Mutating a minibinder against a Halobacteriaceae acyl-CoA thioesterase

Target, acyl-CoA thioesterase: MFEYTRTVAVRYQDFDTVGVANNATFATLVEEGRRYYLEDHLGISLDDSRVVLAHLEFDFERPVTEPTSVEVAVRAEDVGSSSFTLAYEVTQHGERIATAQSTQVAVDDAGRPRDLPESWRDALA

Starting binder: HIYIEIEVPREEFDRVDREIAILVNYFLRRGFRAKLVYDPDGLTAYFYRRDSDDPILEIRVEIV

Here is the predicted structure of the unmutated complex.
Amino acid sequence: MFEYTRTVAVRYQDFDTVGVANNATFATLVEEGRRYYLEDHLGISLDDSRVVLAHLEFDFERPVTEPTSVEVAVRAEDVGSSSFTLAYEVTQHGERIATAQSTQVAVDDAGRPRDLPESWRDALA
Amino acid sequence: HIYIEIEVPREEFDRVDREIAILVNYFLRRGFRAKLVYDPDGLTAYFYRRDSDDPILEIRVEIV
Repeated sequence: MFEYTRTVAVRYQDFDTVGVANNATFATLVEEGRRYYLEDHLGISLDDSRVVLAHLEFDFERPVTEPTSVEVAVRAEDVGSSSFTLAYEVTQHGERIATAQSTQVAVDDAGRPRDLPESWRDALA
Repeated sequence: HIYIEIEVPREEFDRVDREIAILVNYFLRRGFRAKLVYDPDGLTAYFYRRDSDDPILEIRVEIV
């Protein structure tokens, strides 16, 4: 069950000439959902730590064909020693249009995995 | 199922990604499902009939 949901606008400029929201739009929606979840809900600032995206996948079930808002639900799904995985559900008018999953890895200055800050681990648990 | 592999230069990836998006919506409008997986070397698109987890089409876009 998702505890956190955010309404995100899908702008007209997010559509191509055939009137279809594209992959970059969904990446932006998920990124906004992630930022709100981590920063507003959990109090985690990504500006303070180097984090790389190790994995991003989308499962599309329905197209978004009109510029309107969607609801982006976010939850932590898995928390490792240096990584955490977020799950996303995108709905519009009560219908699921897509799901997504992203895995973030904390890295040091050399780009090697490092332990998550303990405050992050506590907040994501 | 059908497997297609495409090699593209980095500067063309955004254009090809948009073309994949058009194809995804073509399939979605016809009742199929689609999955996109992004990694540092490109993306893979999978297309499924709604009642199956076996893809009917897989497209790998490799950045070269």

All structures and binding outcomes described here were predicted by computation rather than measured.

1. The first round made I22M+L36W+V37I in the starting binder, the initial template. Binder I22 grazed target D16, and V37 rested on target E57. Binder L36 touched target N23 and F60 and paired with F58 through backbone hydrogen bonding. Predicted affinity worsened, and the template stayed. The variant could not be placed reliably on the target, so contacts offered no explanation, though tryptophan may have been too bulky.

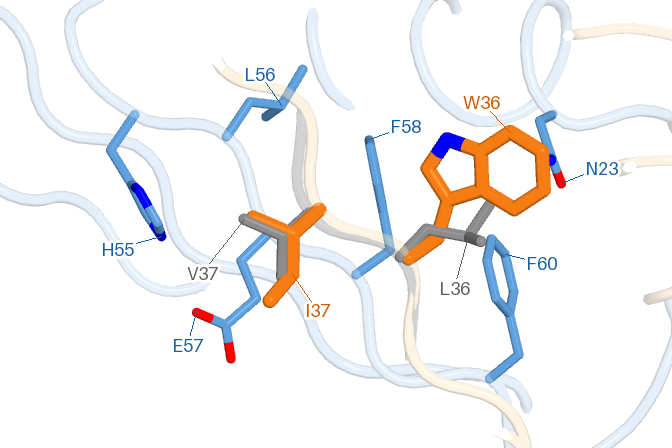
Binder L36W+V37I near target N23, E57, F58 and F60, with old side chains gray, new ones orange and target residues blue. Each close-up shows one of several predicted models, with close polar atoms joined by dashes; a bond that most other predictions lack is treated as absent in the text.

2. K35L+Y38W altered the binder's second strand. K35 had formed a salt bridge with target E57 and touched D59, while binder Y38 lay against target L56 and F58 and hydrogen-bonded to N23. The variant was dropped as a weaker predicted binder. Leucine retained only target D59, and tryptophan kept the backbone pairing with target L56 but lost the bond to N23. Either missing polar interaction could have mattered.

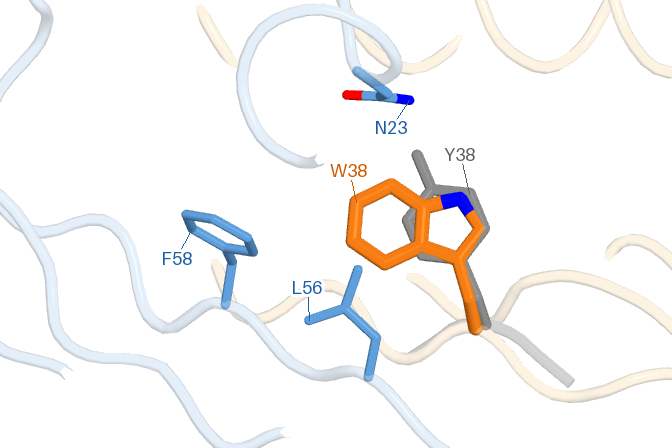
Binder Y38W beside target N23, L56 and F58.

3. N25F+K35R replaced a helix asparagine that touched target V20 and bonded to the A21 backbone, along with the lysine facing target E57 and D59. The pair was expected to leave affinity intact and was not adopted. Phenylalanine reached target V20, P63 and T65 but gave up the hydrogen bond, and arginine bridged to both acids. Preserving the positive charge probably suited this acidic stretch.

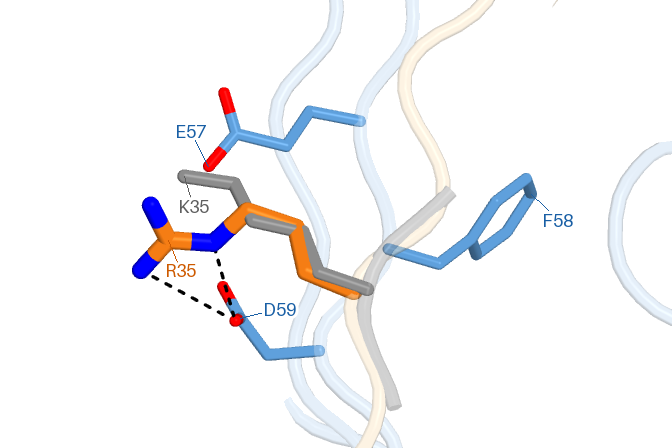
Binder K35R with target E57, F58 and D59.

4. A21G+I22R+R29M changed the binder helix. A21 had sat against target N22 and N23, I22 had grazed target D16, and R29 had skimmed target G19, V20, P63 and T65. Here the mutations raised modelled binding, giving a new template. Methionine settled onto target V20 and P63, whereas glycine only brushed N23 and the new arginine found no lasting partner. A nonpolar side chain plausibly suited that valine and proline patch better than a charged one, although R29M was not tested alone.

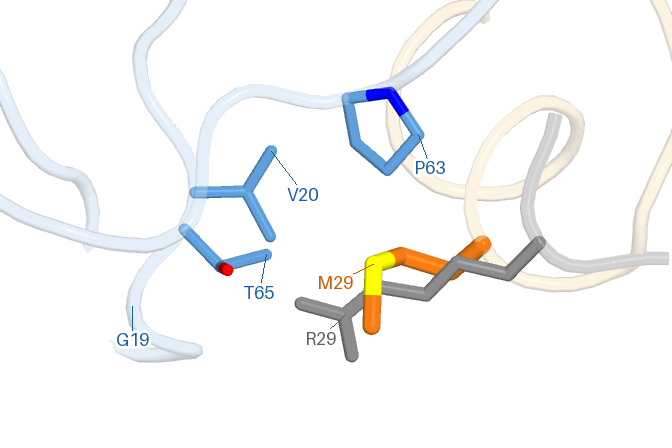
Binder R29M with target G19, V20, P63 and T65.

5. D17E+N25S+Y38F changed the binder's hydrogen-bonding groups: D17 and Y38 had bonded to target N23, and N25 to the backbone of target A21. After these mutations, the binder was predicted to bind about as before, and the template stood. Glutamate and phenylalanine let go of target N23, while serine bonded to both N23 and A21. The gains and losses may have cancelled.

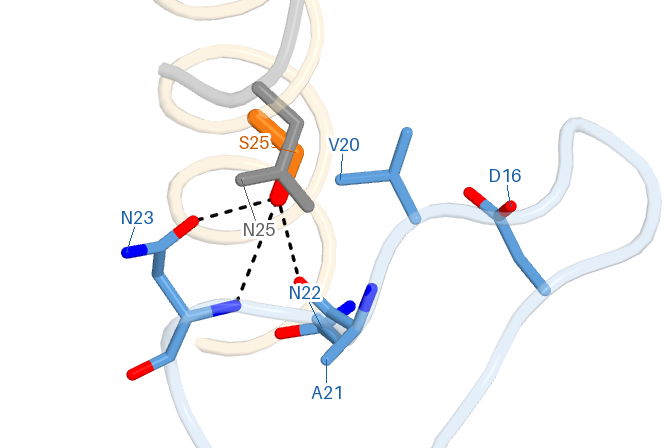
Binder N25S among target V20, A21, N22 and N23.

6. V24I+R33L replaced a helix valine resting on target F60 and a strand arginine that scarcely reached the same residue. The variant showed improved predicted binding and became the template. Isoleucine stayed on target F60, leucine lay against target E61, and binder K35 gained a salt bridge to target D59. Closer nonpolar packing or the added charge pairing could have explained the gain.

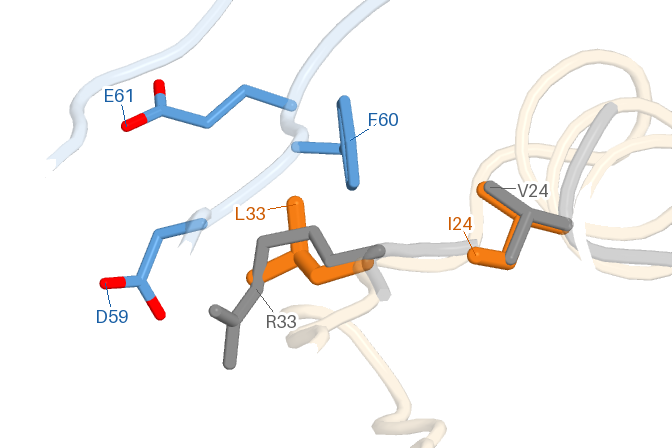
Binder V24I+R33L near target D59, F60 and E61.

7. In E19Y+L23I+N25P, only binder N25 had held steady contacts, touching target V20 and bonding to the A21 backbone. Computed affinity improved, and all three mutations entered the template. Proline nestled against target V20 and N23, while the other new residues stayed off the interface. Binder D17 released target N23, but binder G21 gained a backbone bond to it, binder I24 touched it, and binder R18 bonded to target N22. Proline, which lacks an amide hydrogen and restricts the backbone, may have reshaped the helix to fit this surface.

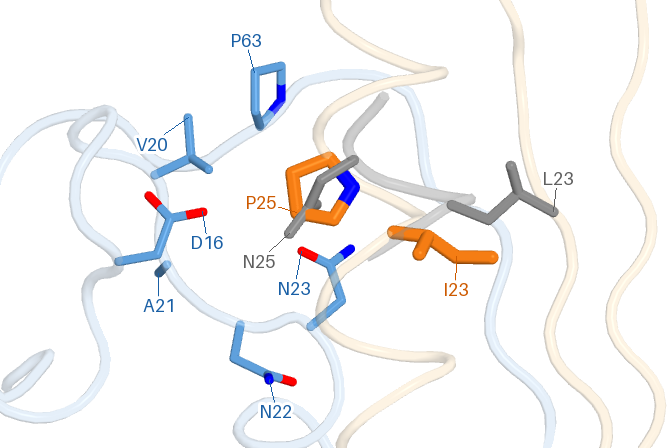
Binder L23I+N25P, shown with target V20, A21, N22 and N23.

8. Next came D17Q+I24A+L36A. Binder D17 had brushed target A24, binder I24 had touched target N23 and F60, and L36 had touched target F60 while pairing with F58. The variant brought neither gain nor loss in predicted binding and was set aside. Both alanines lost target F60, yet the backbone pairing survived, suggesting that large side chains were not essential at these positions.

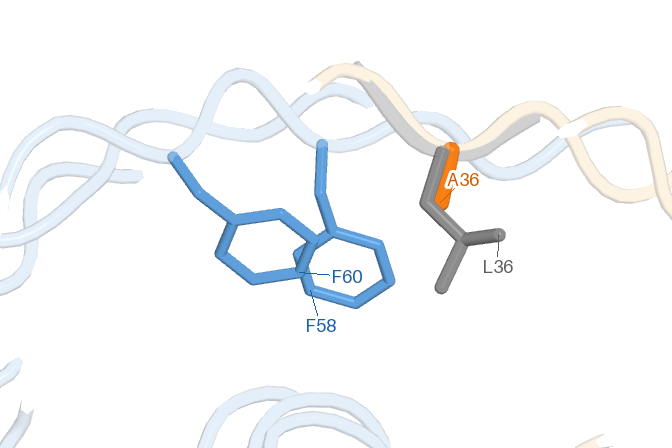
Binder L36A beside target F58 and F60.

9. P25Q+Y26A removed the proline lying against target V20 and N23, and a tyrosine that bonded to target D16 and touched V18. These mutations were expected to lower affinity, so the template remained. Glutamine bonded to the backbone of target A21, and alanine made no steady contact. The neighbouring helix contacts gained in round 7 disappeared, and binder D17 returned to target N23. This reversal supported a shaping role for proline, though losing the tyrosine may also have hurt.

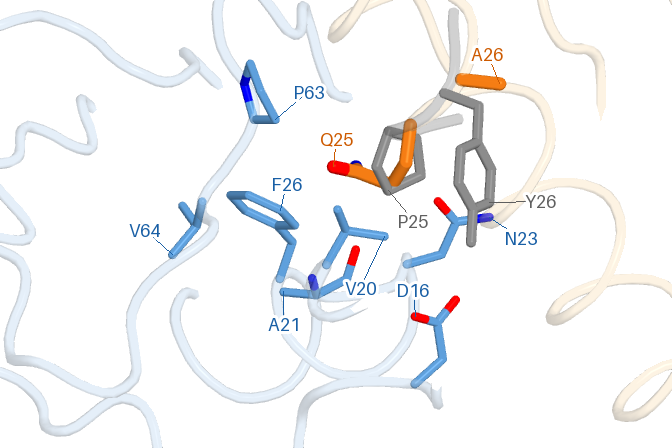
Binder P25Q+Y26A with target D16, V20, A21 and N23.

10. Before R18N+I24Q+A34V, binder R18 had bonded to target N22, I24 had touched target N23 and F60, and A34 had paired with target F60. Here modelled binding fell, and the template was kept. Valine preserved the pairing, but asparagine disengaged and glutamine retained only target F60. Binder G21 and P25 also lost target N23, and binder Y26 lost its bond to target D16. A loosened helix was the likely cause.

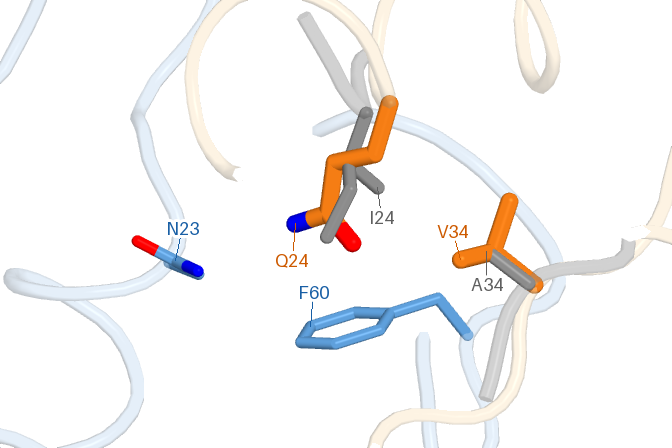
Binder I24Q+A34V near target N23 and F60.

11. K35Y+Y38W replaced the lysine bridging target E57 and D59 and the tyrosine covering target L56 and F58. Afterwards the binder was predicted to bind far more loosely, and the pair was discarded. Tryptophan kept the old contacts. Binder Y35 spread across target E57, F58 and D59 and hydrogen-bonded to E57, but could form no salt bridge. The missing charge seemed the likeliest cause, although a cost from tryptophan could not be excluded.

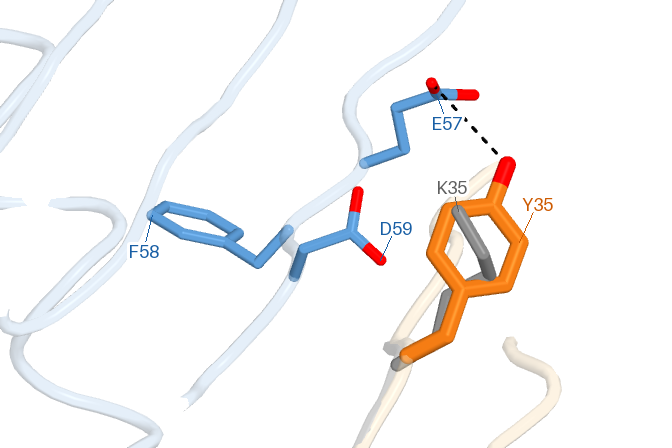
Binder K35Y with target E57, F58 and D59.

12. P25S+K35R+L36P changed the proline on target V20 and N23, the lysine on target E57 and D59, and the leucine on target F58 and F60. The variant was dropped, with far worse predicted binding. Serine touched only target V20, arginine bridged only to E57, and binder R18 and G21 lost their hydrogen bonds to the target. Binder P36 still bonded to target F58, but proline generally fits poorly in a paired strand. Since round 3 had tolerated arginine, losing the helix proline and adding one to the strand were the stronger suspects.

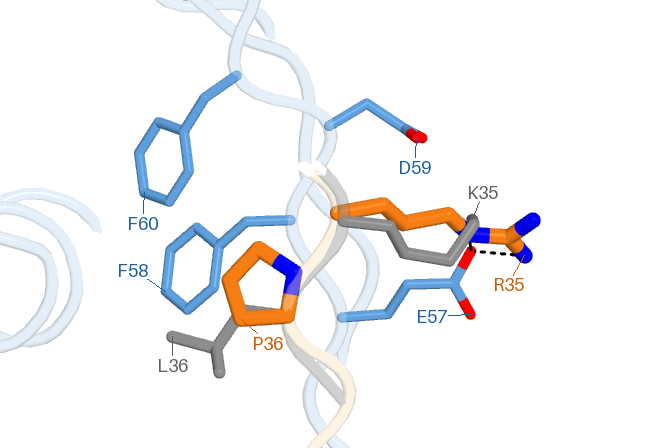
Binder K35R+L36P along target E57, F58, D59 and F60.

13. L28M+L36N replaced a helix leucine seated against target F60, E61, R62 and P63, and the strand leucine paired with target F58. The mutations were expected to leave affinity about the same and were not carried forward. Methionine occupied the same site, and asparagine kept the backbone pairing while touching target F58 and F60. Flexible, nonpolar methionine apparently stood in for leucine, and position 36 again seemed to act mainly through its backbone.

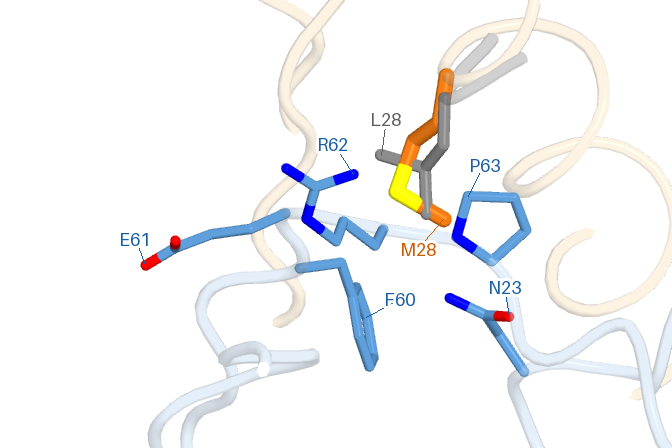
Binder L28M with target F60, E61, R62 and P63.

14. L28E+V37N put polar residues in place of that same helix leucine and the valine resting on target E57. Predicted affinity worsened sharply, leaving the template unchanged. Glutamate bonded to the backbones of target E61 and R62, asparagine bonded to target H55 instead of touching E57, and binder M29 lost target P63. The new hydrogen bonds probably could not repay the cost of stripping water from a charge beside a phenylalanine and a proline.

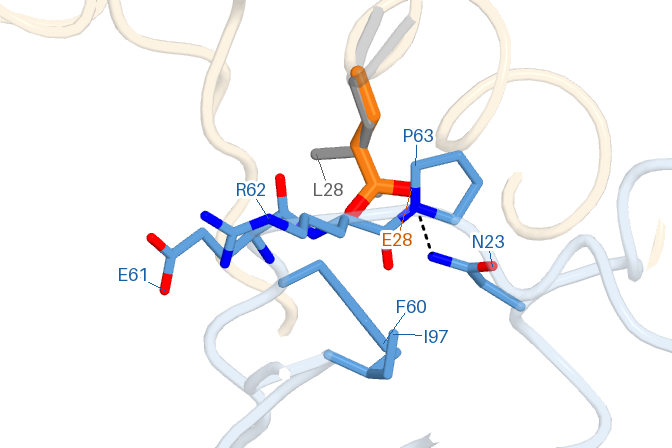
Binder L28E among target F60, E61, R62 and P63.

15. L28F+L33E changed the leucine spanning target F60 to P63 and the leucine lying against target E61. The variant's predicted binding was far worse, and it was dropped. No dependable bound arrangement emerged, so contacts could not explain the result. A rigid ring might have crowded the site, or the new glutamate might have been repelled by target E61.

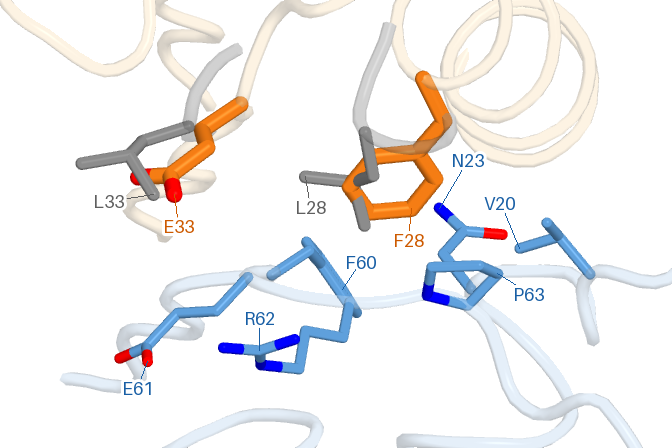
Binder L28F+L33E, shown with target F60, E61, R62 and P63.

16. I24L+K35L replaced the isoleucine touching target N23 and F60 and the lysine bridging target E57 and D59. Here modelled binding fell steeply, and the template stayed. Binder L24 kept its partners, but L35 merely touched target D59, and binder R18, G21 and P25 lost their hold on target N22 and N23. As in rounds 2 and 11, removing the positive charge probably hurt, perhaps compounded by a shifted helix.

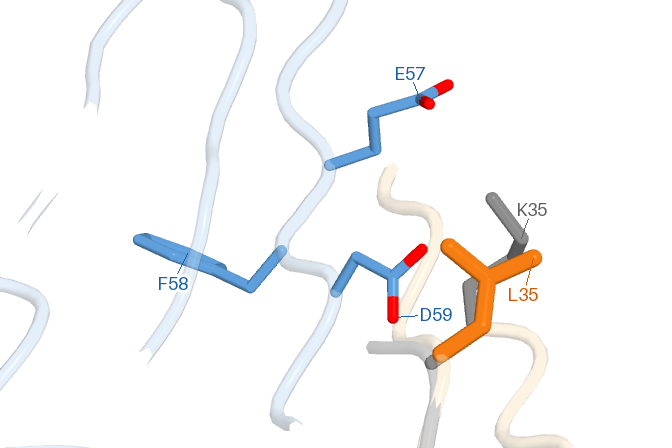
Binder K35L beside target E57, F58 and D59.

17. Before R22M+V37H+Y38F, binder R22 had grazed target D16 and N22, V37 had rested on target E57, and Y38 had covered target L56 and F58. After the mutations, the binder was predicted to bind more loosely, and none was kept. Methionine only brushed target N22, histidine turned to target H55, and phenylalanine preserved the tyrosine's contacts. Losing the valine's fit, or the positive charge near target D16, may have been responsible.

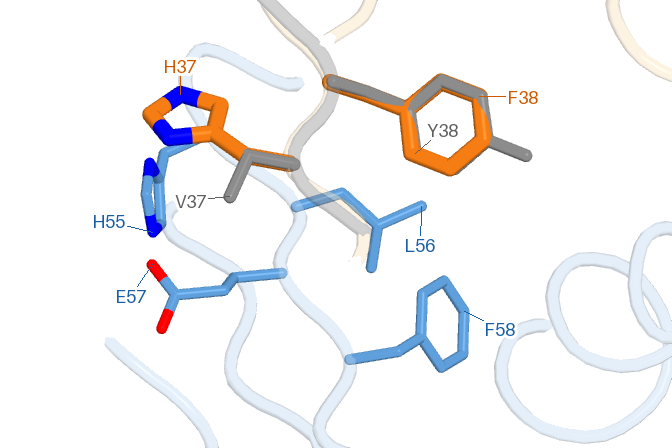
Binder V37H+Y38F along target H55, L56, E57 and F58.

18. R30S+A45V changed residues in the binder's helix and third strand, neither in steady contact with the target. The variant showed improved predicted binding and became the template. Neither new residue engaged the target, and binder Y26 lost its contact with target V18, so the contacts did not explain the gain.

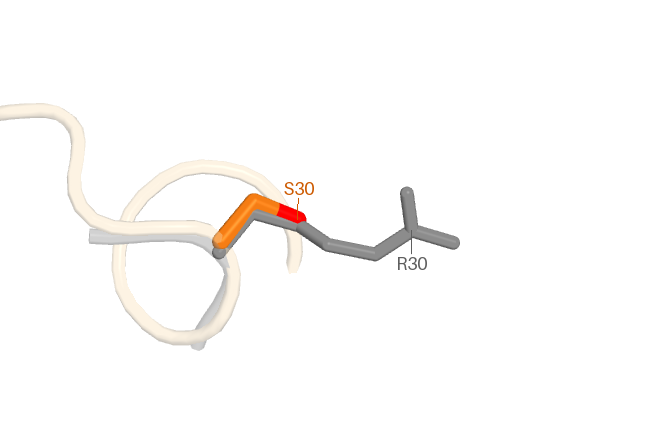
Binder R30S, with no target residue near enough to be drawn.

The best design overall came from round 18 and carried E19Y+A21G+I22R+L23I+V24I+N25P+R29M+R30S+R33L+A45V. It was predicted to bind far better than the starting binder, and its interface was modelled with confidence. In this complex, binder R22 also formed a salt bridge with target D16 and bonded to the backbone of target V20.

Final binder: HIYIEIEVPREEFDRVDRYIGRIIPYFLMSGFLAKLVYDPDGLTVYFYRRDSDDPILEIRVEIV

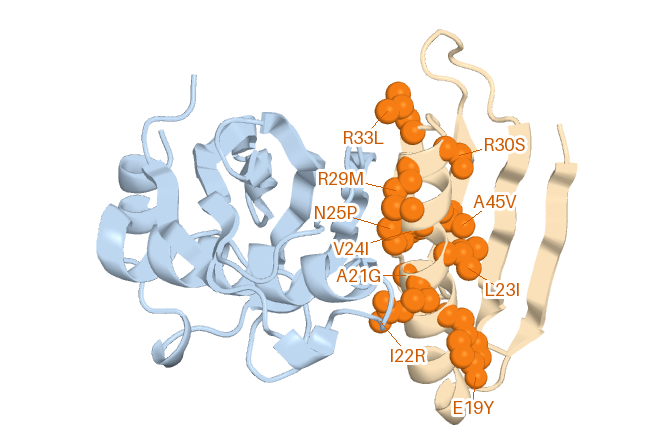
The whole final complex, with the target pale blue, the binder pale orange and side chains that differ from the start as orange spheres.

The predictions favored a binder strand whose residues 34, 36 and 38 paired with the backbones of target F60, F58 and L56. Along that strand they favored a positive charge at 35 facing target E57 and D59, leucine at 33, valine at 37, and tyrosine or perhaps phenylalanine at 38. Binder position 36 accepted leucine, alanine or asparagine.

On the binder helix, they favored glycine at 21 and proline at 25 against target N23, with arginine at 22 and tyrosine at 26 near target D16. Nonpolar side chains covered target V20, F60 and P63: isoleucine at 24, though alanine was tolerated, leucine or methionine at 28, and methionine at 29.

The predictions argued against an uncharged residue at binder position 35, proline or tryptophan at 36, polar residues at 37, tryptophan at 38, and glutamate or phenylalanine at 28. Because every round combined mutations, each of these preferences remained an inference.